# Reading a minibinder's interface with Hcp, swap by swap

A tyrosine on one strand of the target offers a broad aromatic face, flanked by a lysine and an arginine a few positions away along the chain. The target is Hcp, a secreted protein of the type VI secretion system, from Aquiflexum, and the sequence may cover just one domain.

Target sequence: MAKFSDSALLKTKTRGMIYIDLFSGYGQPSTTQIVMKNIQGQEELLMSFDGNVTHHELGSARKLKYNKLEIRTTIHDVHDNPIEKIDMSLSIKVFDLDASEVETNFSMKTIGMGTILYSDFHITIM

The starting design, a helical minibinder of 75 residues: MLKMDKFEIEQMEELIKELKDLVKKKHHHHHHFDEDEIDLLKFLKQVKKEYSKSKNKSEQYFYKKIKKLLKKLFQ

Structure prediction before any mutation:
Amino acid sequence: MAKFSDSALLKTKTRGMIYIDLFSGYGQPSTTQIVMKNIQGQEELLMSFDGNVTHHELGSARKLKYNKLEIRTTIHDVHDNPIEKIDMSLSIKVFDLDASEVETNFSMKTIGMGTILYSDFHITIM
Amino acid sequence: MLKMDKFEIEQMEELIKELKDLVKKKHHHHHHFDEDEIDLLKFLKQVKKEYSKSKNKSEQYFYKKIKKLLKKLFQ
């Protein structure tokens, strides 16, 4: 298992809408869970989805503002030739179209089948 | 946790700056709070409540600063 972690601060506008772009760069199966955490430490599963998404709506800036997001992504190497080196990559962008964006990128090479990439991207929203 | 991460600190510093500006605006003009300002005040009152009981040094610092500024705003 390979593990990757990153953090960011997203600035929002009150009337904005927050989106996510998420791409596994080599067509590998992925699963994403997004947890929202408030100042009291309470957690809510905001959503989950499989695969890549483009301009996927997370929620209004007003709903998400002052919370923290934790974006948890798992990517599985399903390459059918176990001795061949393959690439794995993950790109996550979270953005308010009229305000700001944050992004994290990770890539690696793997050997053989069954490699799991685990990613944890933390976003403080203000 | 014993300390805030750098983004939590950055968030608090920016919000305190906004609250200071709000205090200034009220002292120079009669000011009705807009929706954004109400949301900011609601959040900072909640932070004040949560941080008031904290043993974390940074959280205590922000608690005291927010408390003072909120007092100035509503005096």

Every structure and outcome here is computed, and none rests on a binding measurement.

That tyrosine is the target's Tyr66. The binder's first helix lies against it and the strand residues Ser7 to Leu9, Lys68 and Thr124 to Met126. The second helix also reaches Tyr66, along with the target's helical Arg62 and loop residues Thr14, Arg15, Ile39 and Gln40. Swaps are always in the binder, and each mutant is compared with the parent sequence, meaning the best design so far.

## 1. What happens when Glu8, in the first helix, is changed to Arg?

Computed binding goes down. Glu8 rests against the target's Lys68 and forms a salt bridge with it. Arg instead reaches the target's Ile39 and hydrogen-bonds to the backbone of Tyr66, while the binder's Glu50 loses Ile39. The new contacts apparently cannot repay the loss of a pair of opposite charges, so Glu8 stays.

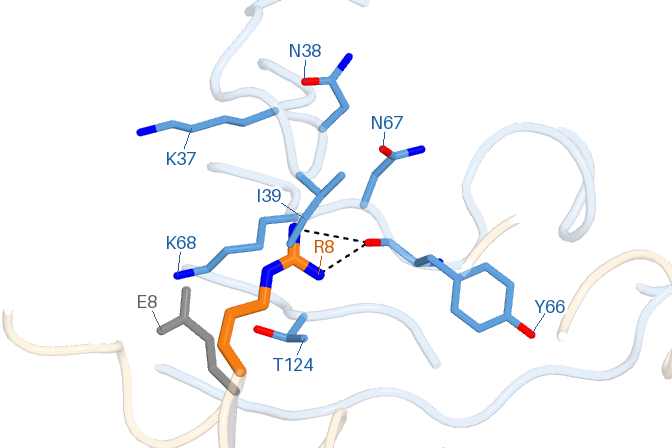
Glu8 to Arg near the target's Ile39, Tyr66 and Lys68, with the old side chain gray, the new one orange and target residues blue. Here and below, any dashes link polar atoms that lie close in one sampled model; the discussion ignores those that don't recur across predictions.

## 2. How does a mutant with Leu15 to Met, Gln46 to Ala and Val47 to Ala fare?

It is disfavored by the calculation and set aside. Met15 lies against the target's Tyr66, as Leu does. In the second helix, Gln46 leans on the target's Ile39 and Gln40, which Ala hardly reaches, and position 47 only grazes Ile39 either way. Thinner packing may contribute, but no single swap can be blamed.

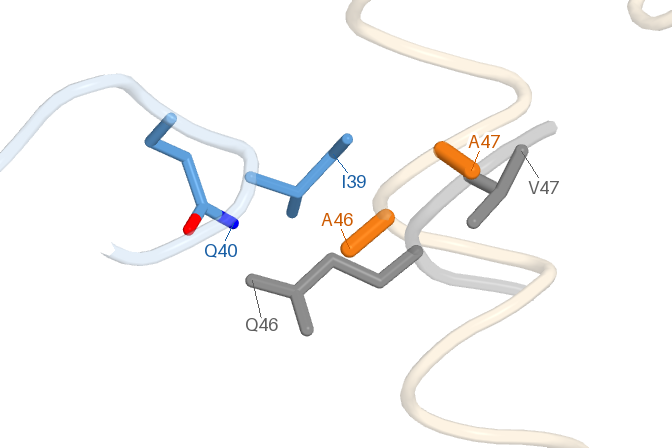
Gln46 to Ala and Val47 to Ala beside the target's Ile39 and Gln40.

## 3. What does Glu8 to Asp do?

The swap is expected to reduce affinity, and Glu remains. Asp preserves the salt bridge with the target's Lys68 but, being one methylene shorter, no longer nestles against that side chain. This suggests that reach matters here as well as charge.

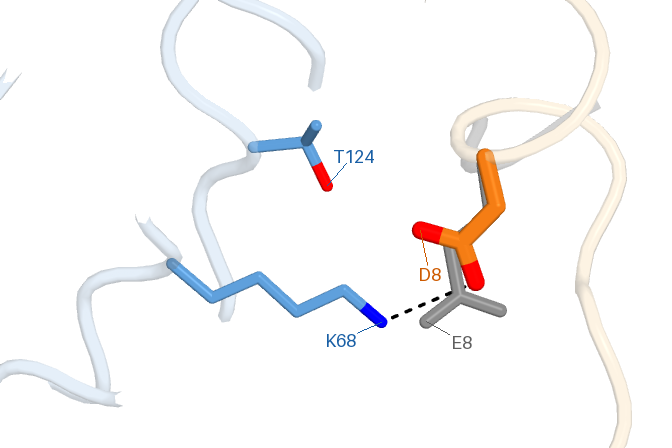
Glu8 to Asp with the target's Lys68 and Thr124.

## 4. What follows from Glu50 to Val, in the second helix?

The predicted effect is positive, and this mutant becomes the parent sequence. Glu50 lies against the target's Ile39 and Gln40 without a salt bridge. Val keeps only Gln40, and the binder's Gln46 slips away from that residue, so added contact is not the explanation. A compact, uncharged side chain may simply be cheaper to bury beside this loop than an unpaired acid.

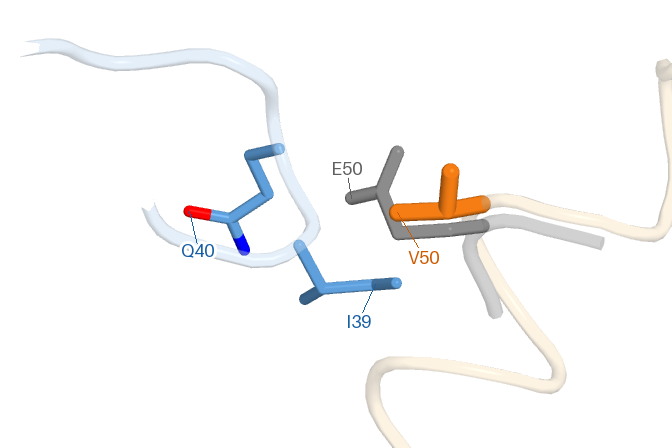
Glu50 to Val beside the target's Ile39 and Gln40.

## 5. How does Leu15 to Met perform alone?

It is predicted to destabilize the complex, so Leu stays. Both side chains meet the target's Tyr66, but the binder's Val47 loses its hold on Ile39 in the mutant. With its neighbors unchanged, branched Leu may fit the aromatic ring better than the more flexible Met.

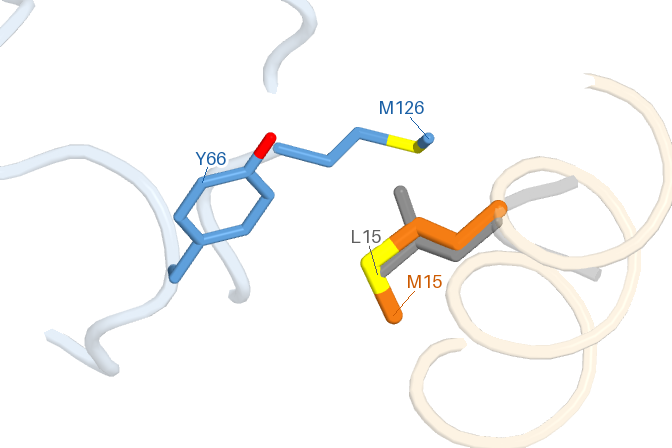
Leu15 to Met with the target's Tyr66 and Met126.

## 6. What comes of combining Glu8 to Arg, Asp36 to Asn and Phe43 to Leu?

Computed binding goes down sharply, and the mutant is dropped. It cannot be placed reliably on the target, so its contacts are unknown. In the parent sequence, Glu8 pairs with the target's Lys68, Asp36 hydrogen-bonds to Thr14, and Phe43 spans Ile39 and Tyr66. Arg8 is already unfavorable alone, but the shares of the other swaps are unresolved.

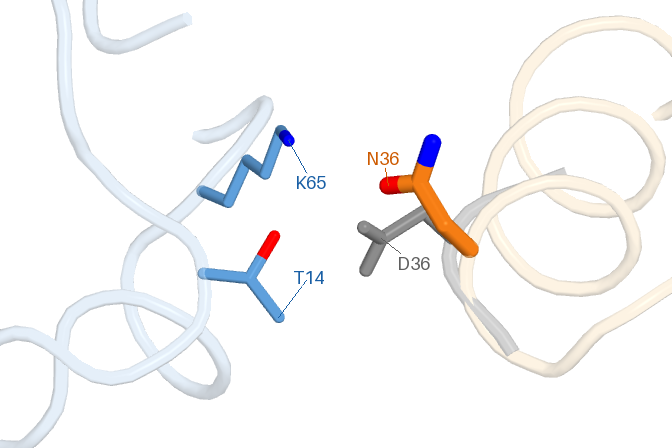
Asp36 to Asn near the target's Thr14 and Lys65, with the mutant laid onto the parent's pose.

## 7. What is the effect of Tyr51 to Phe, in the second helix?

Computed binding is about the same, and Tyr is retained. Either ring sits against the target's Ile39, which suggests that the hydroxyl adds little. The binder's Asp5 picks up a salt bridge with the target's Lys68, without evident net benefit.

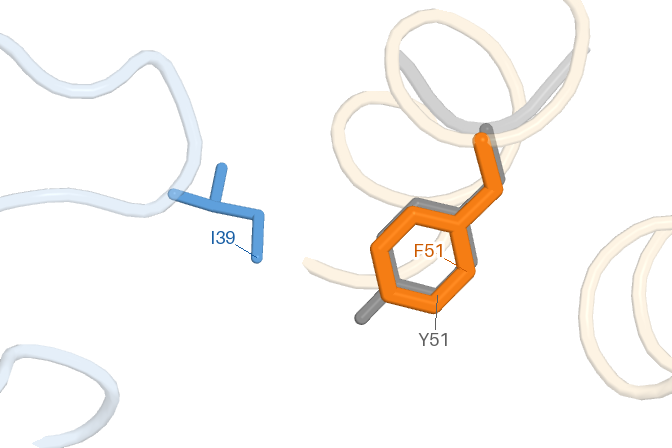
Tyr51 to Phe next to the target's Ile39.

## 8. How do Asp5 to Gln, Glu8 to Ala and Val50 to Ile work together?

The predicted effect is strongly negative, leaving the parent sequence in place. Ala8 gives up the salt bridge with the target's Lys68, loop position 5 has no lasting contact before or after, and Ile50 meets Gln40 as Val does.

Elsewhere, the binder's Phe7 gains the target's Lys68 and contacts around Thr14 rearrange, while Glu10 leaves Leu9 and Gln11 loses its hydrogen bond to the Ile125 backbone. Removing both acids near Lys68 is a plausible cause, though no swap is isolated.

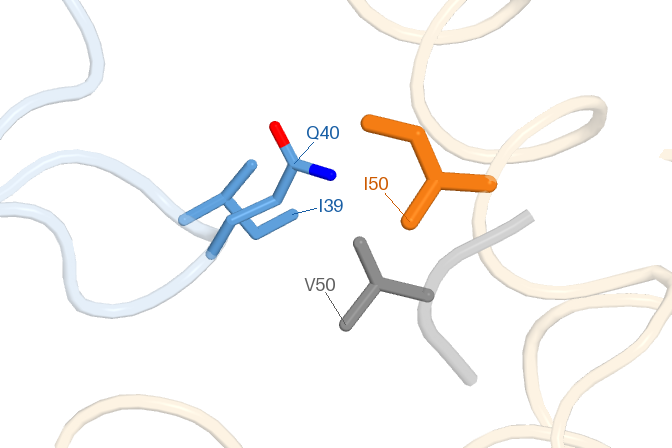
Val50 to Ile beside the target's Ile39 and Gln40.

## 9. What does Val50 to Trp bring?

It is expected to reduce affinity greatly, so Val stays. Trp still touches the target's Gln40, while the binder's Asp36 stops packing against Thr14 and Asp5 gains a bridge to Lys68. These shifts hardly explain so large a drop. The bulky indole may fit poorly against the loop and disturb how the helix sits.

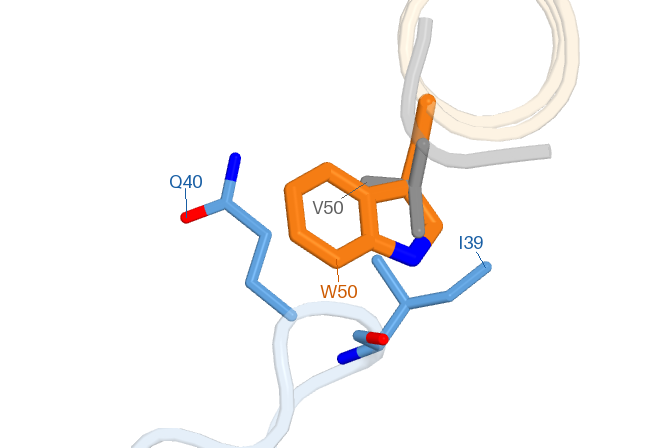
Val50 to Trp beside the target's Ile39 and Gln40.

## 10. Where do Asp36 to Leu, Phe43 to Leu and Gln46 to Tyr lead?

This mutant is heavily disfavored by the calculation and goes no further. No trustworthy binding arrangement emerges. Leu36 cannot make Asp's side-chain hydrogen bond to the target's Thr14, Leu43 removes the ring lying on Ile39 and Tyr66, and Tyr46 adds bulk where Gln only skims Ile39 and Gln40. Any of these could contribute.

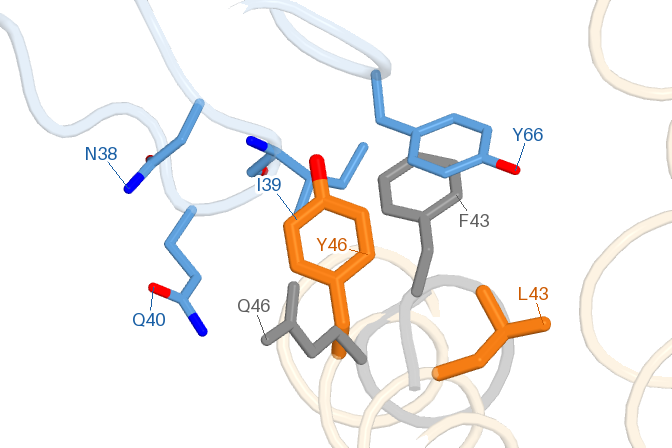
Gln46 to Tyr and Phe43 to Leu near the target's Ile39, Gln40 and Tyr66, with the mutant laid onto the parent's pose.

## 11. What results from Asp39 to Glu, Leu40 to Gly and Val47 to Arg?

The set is predicted to destabilize the complex and is not kept. Asp39 forms a salt bridge with the target's Arg62, whereas the longer Glu lies against Lys65. Position 40 only brushes Tyr66 in either form, though Gly tends to weaken helices.

Arg47 largely gives up Val's contact with the target's Ile39, and the binder's Val50 and Tyr51 also leave that loop. New contacts from the binder's Asp5 and Glu35 apparently fail to compensate.

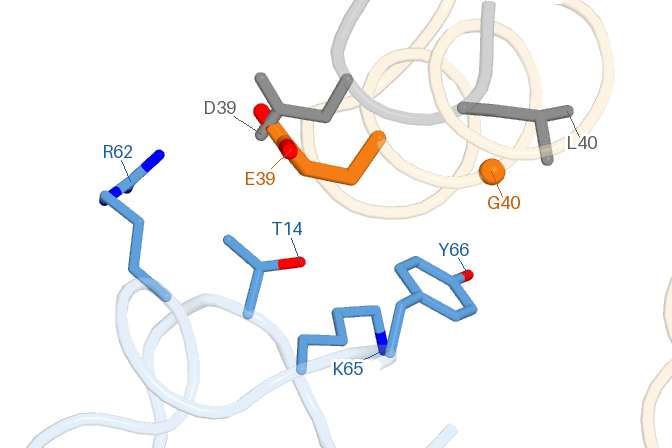
Asp39 to Glu and Leu40 to Gly with the target's Thr14, Arg62, Lys65 and Tyr66.

## 12. What happens with Glu10 to Arg, in the first helix?

The predicted effect is roughly neutral, and Glu stays. Both residues rest on the target's Leu9. That contact probably uses the hydrocarbon stem they share, which would explain why reversing the charge matters so little.

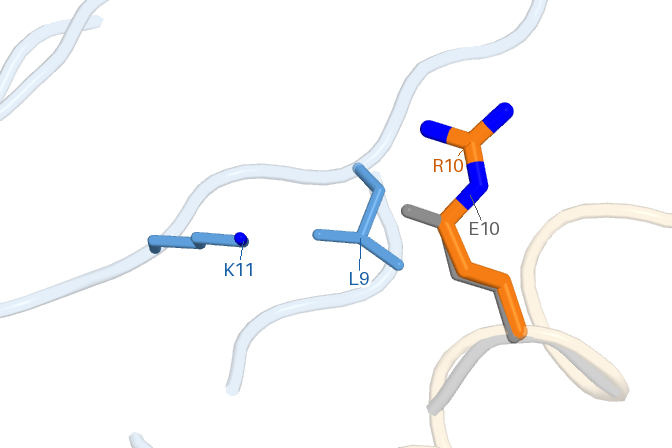
Glu10 to Arg near the target's Leu9 and Lys11.

## 13. How does the trio Glu10 to Ile, Gln11 to Ser and Leu40 to Gln compare?

Expected affinity hardly moves, so the parent sequence stands. Ile10 has little contact with the target's Leu9. Ser11 keeps Met126 but lacks Gln's contact with Thr124 and its hydrogen bond to the Ile125 backbone, and position 40 remains marginal to Tyr66.

The binder's Val50 loses the target's Gln40, while Asp5 gains Lys68 and Gln46 gains Ile39. Gains may offset losses, but the hydrogen bond looks dispensable here.

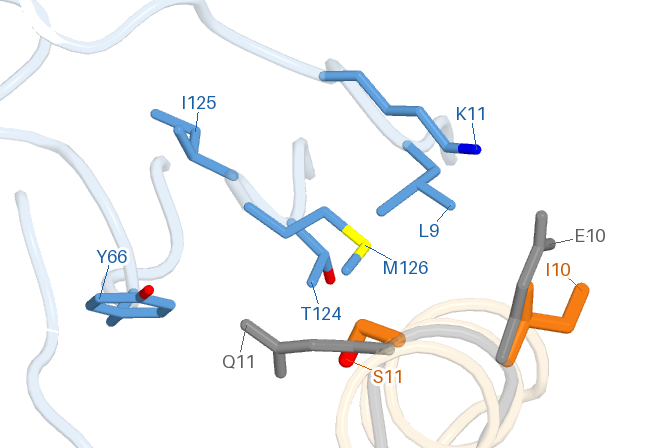
Gln11 to Ser and Glu10 to Ile with the target's Leu9, Thr124, Ile125 and Met126.

## 14. What do His32 to Val, Gln46 to Ala and Asn56 to Asp produce?

Together they are expected to enhance affinity, and all three enter the parent sequence. The contacts do not show why. Positions 32 and 56 sit in loops with no persistent target contact, and position 46 only grazes the target's Ile39 and Gln40 before and after. Ala's preference for helices might help, but Ala46 also appears in the disfavored mutant 2, so credit belongs to the set.

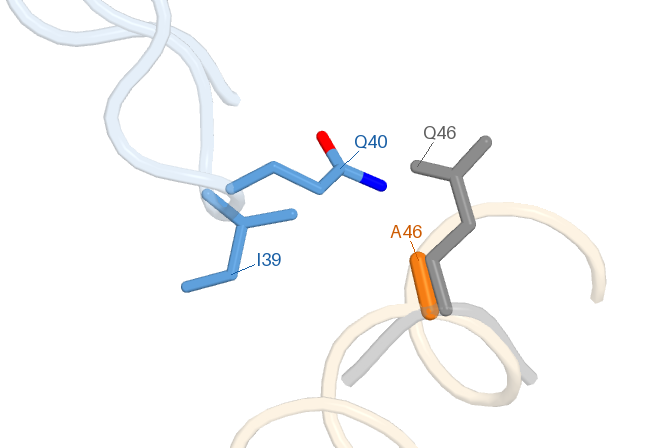
Gln46 to Ala beside the target's Ile39 and Gln40.

## 15. What does Ile38 to Gln, in the second helix, change?

Computed binding is essentially level, and Ile is kept. Neither side chain engages the target steadily, which probably explains why a polar residue serves as well as a nonpolar one.

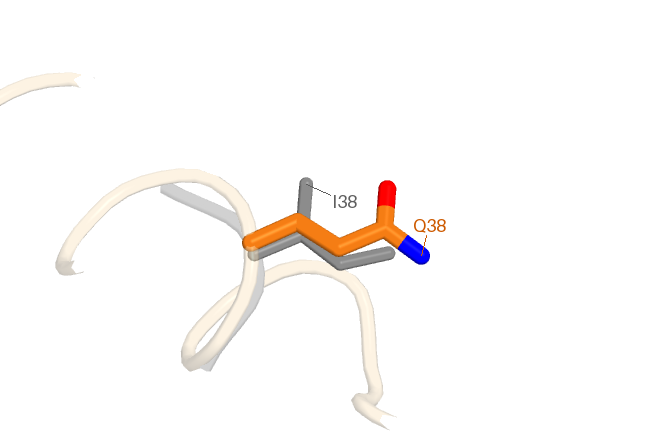
Ile38 to Gln, with no target residue close enough to be drawn.

## 16. What is the outcome of Gln11 to Leu, Leu15 to Met and Val47 to Ala?

The calculation has no clear preference, and the parent sequence continues. Leu11 forfeits the hydrogen bond to the target's Ile125 but keeps Thr124 and Met126 and adds Tyr66. Met15 touches Tyr66 and Met126, as Leu15 does in this parent. Ala47 mostly withdraws from the target's Ile39, which the binder's Val50 also loses. Extra nonpolar contact at position 11 may balance the costs of the other swaps.

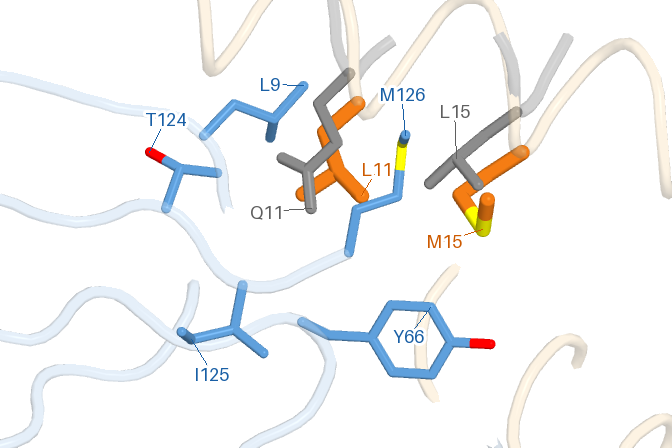
Gln11 to Leu and Leu15 to Met with the target's Tyr66, Thr124, Ile125 and Met126.

## 17. How does a mutant carrying Glu10 to Arg, Leu15 to Met and Glu59 to Ala fare?

The predicted effect is negative, and the swaps are discarded. Arg10 scarcely reaches the target's Leu9, and Met15 holds Tyr66 but loses Met126. Position 59, in the third helix, has no regular target contact either way. The binder's Asp36 gains a salt bridge with the target's Arg15. Met15 is the likeliest cause, since on an earlier parent it is unfavorable alone while Arg10 is neutral.

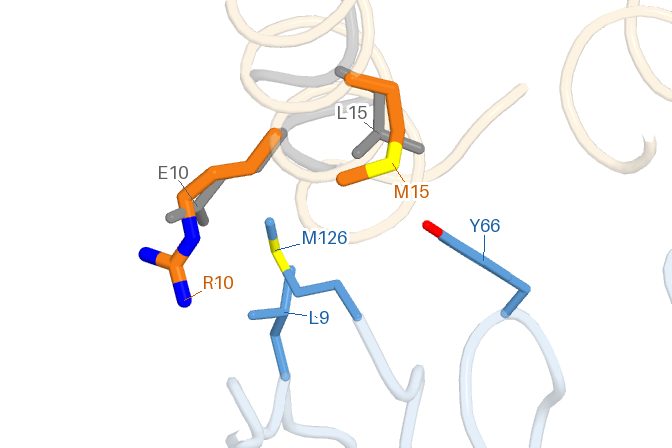
Leu15 to Met and Glu10 to Arg with the target's Leu9, Tyr66 and Met126.

## 18. What follows from Asp5 to Tyr, Glu8 to Trp and Phe43 to Thr?

They are predicted to destabilize the complex severely and are not adopted. The mutant's position on the target is too uncertain for contacts to be read. Asp5 only brushes the target's Ser7 in the parent sequence, but Trp8 cannot reproduce the salt bridge to Lys68, and Thr43 is much smaller than the ring covering Ile39 and Tyr66. Losing both anchors is a reasonable explanation.

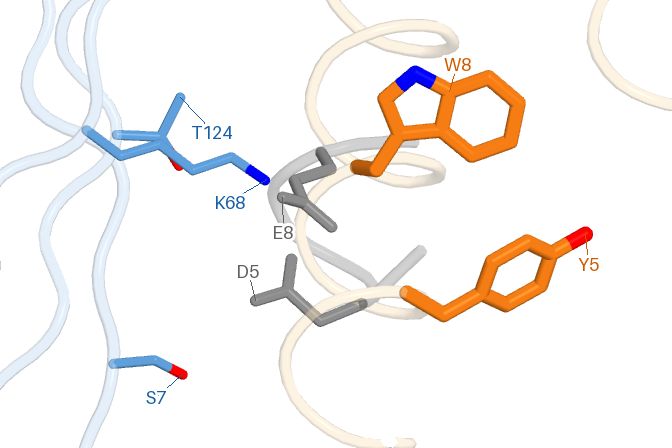
Glu8 to Trp and Asp5 to Tyr near the target's Ser7, Lys68 and Thr124.

## The best design and what the target wants

The best design is mutant 14, carrying His32 to Val, Gln46 to Ala, Glu50 to Val and Asn56 to Asp. It is favored over the start by the calculation, and its interface is modelled with confidence.

Final sequence: MLKMDKFEIEQMEELIKELKDLVKKKHHHHHVFDEDEIDLLKFLKAVKKVYSKSKDKSEQYFYKKIKKLLKKLFQ

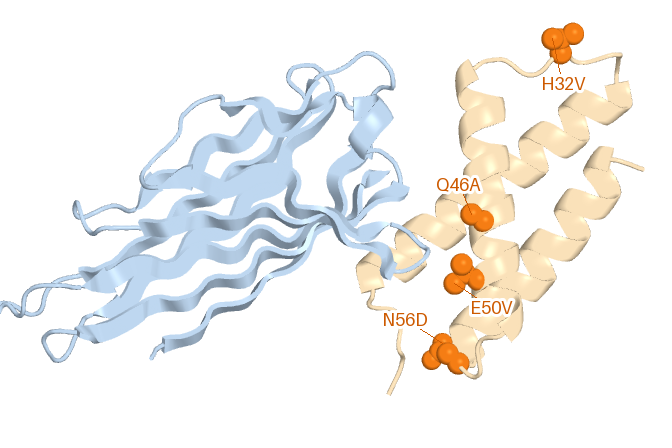
The whole final complex, with the target pale blue, the binder pale orange and side chains that differ from the start as orange spheres.

The predictions favor a nonpolar center with acids facing the target's basic residues. Binder position 8 does best as Glu, which both pairs with and lies along the target's Lys68. The binder's Glu35 pairs with Arg15 and Arg62, Asp39 with Arg62 and Glu14 with Lys11, while Asp36 hydrogen-bonds to Thr14. None of these four is tested alone.

In the center, the predictions favor Leu15 against the target's Tyr66 and Met126, and Phe43 across Ile39 and Tyr66. Every mutant lacking Phe43 fares far worse, though always with other swaps. The binder's Val47, Val50 and an aromatic ring at 51 surround the target's Ile39, with compact Val the preferred residue tried at 50. The binder's Phe7, never varied, covers the target's Ser7 to Leu9.

Binder positions 10 and 38 appear tolerant, and position 11 accepts Ser or Leu in the combinations tried. The predictions argue against shortening Glu8 or reversing its charge, placing Trp at 50, using Met at 15 on its own, and altering several anchoring residues at once.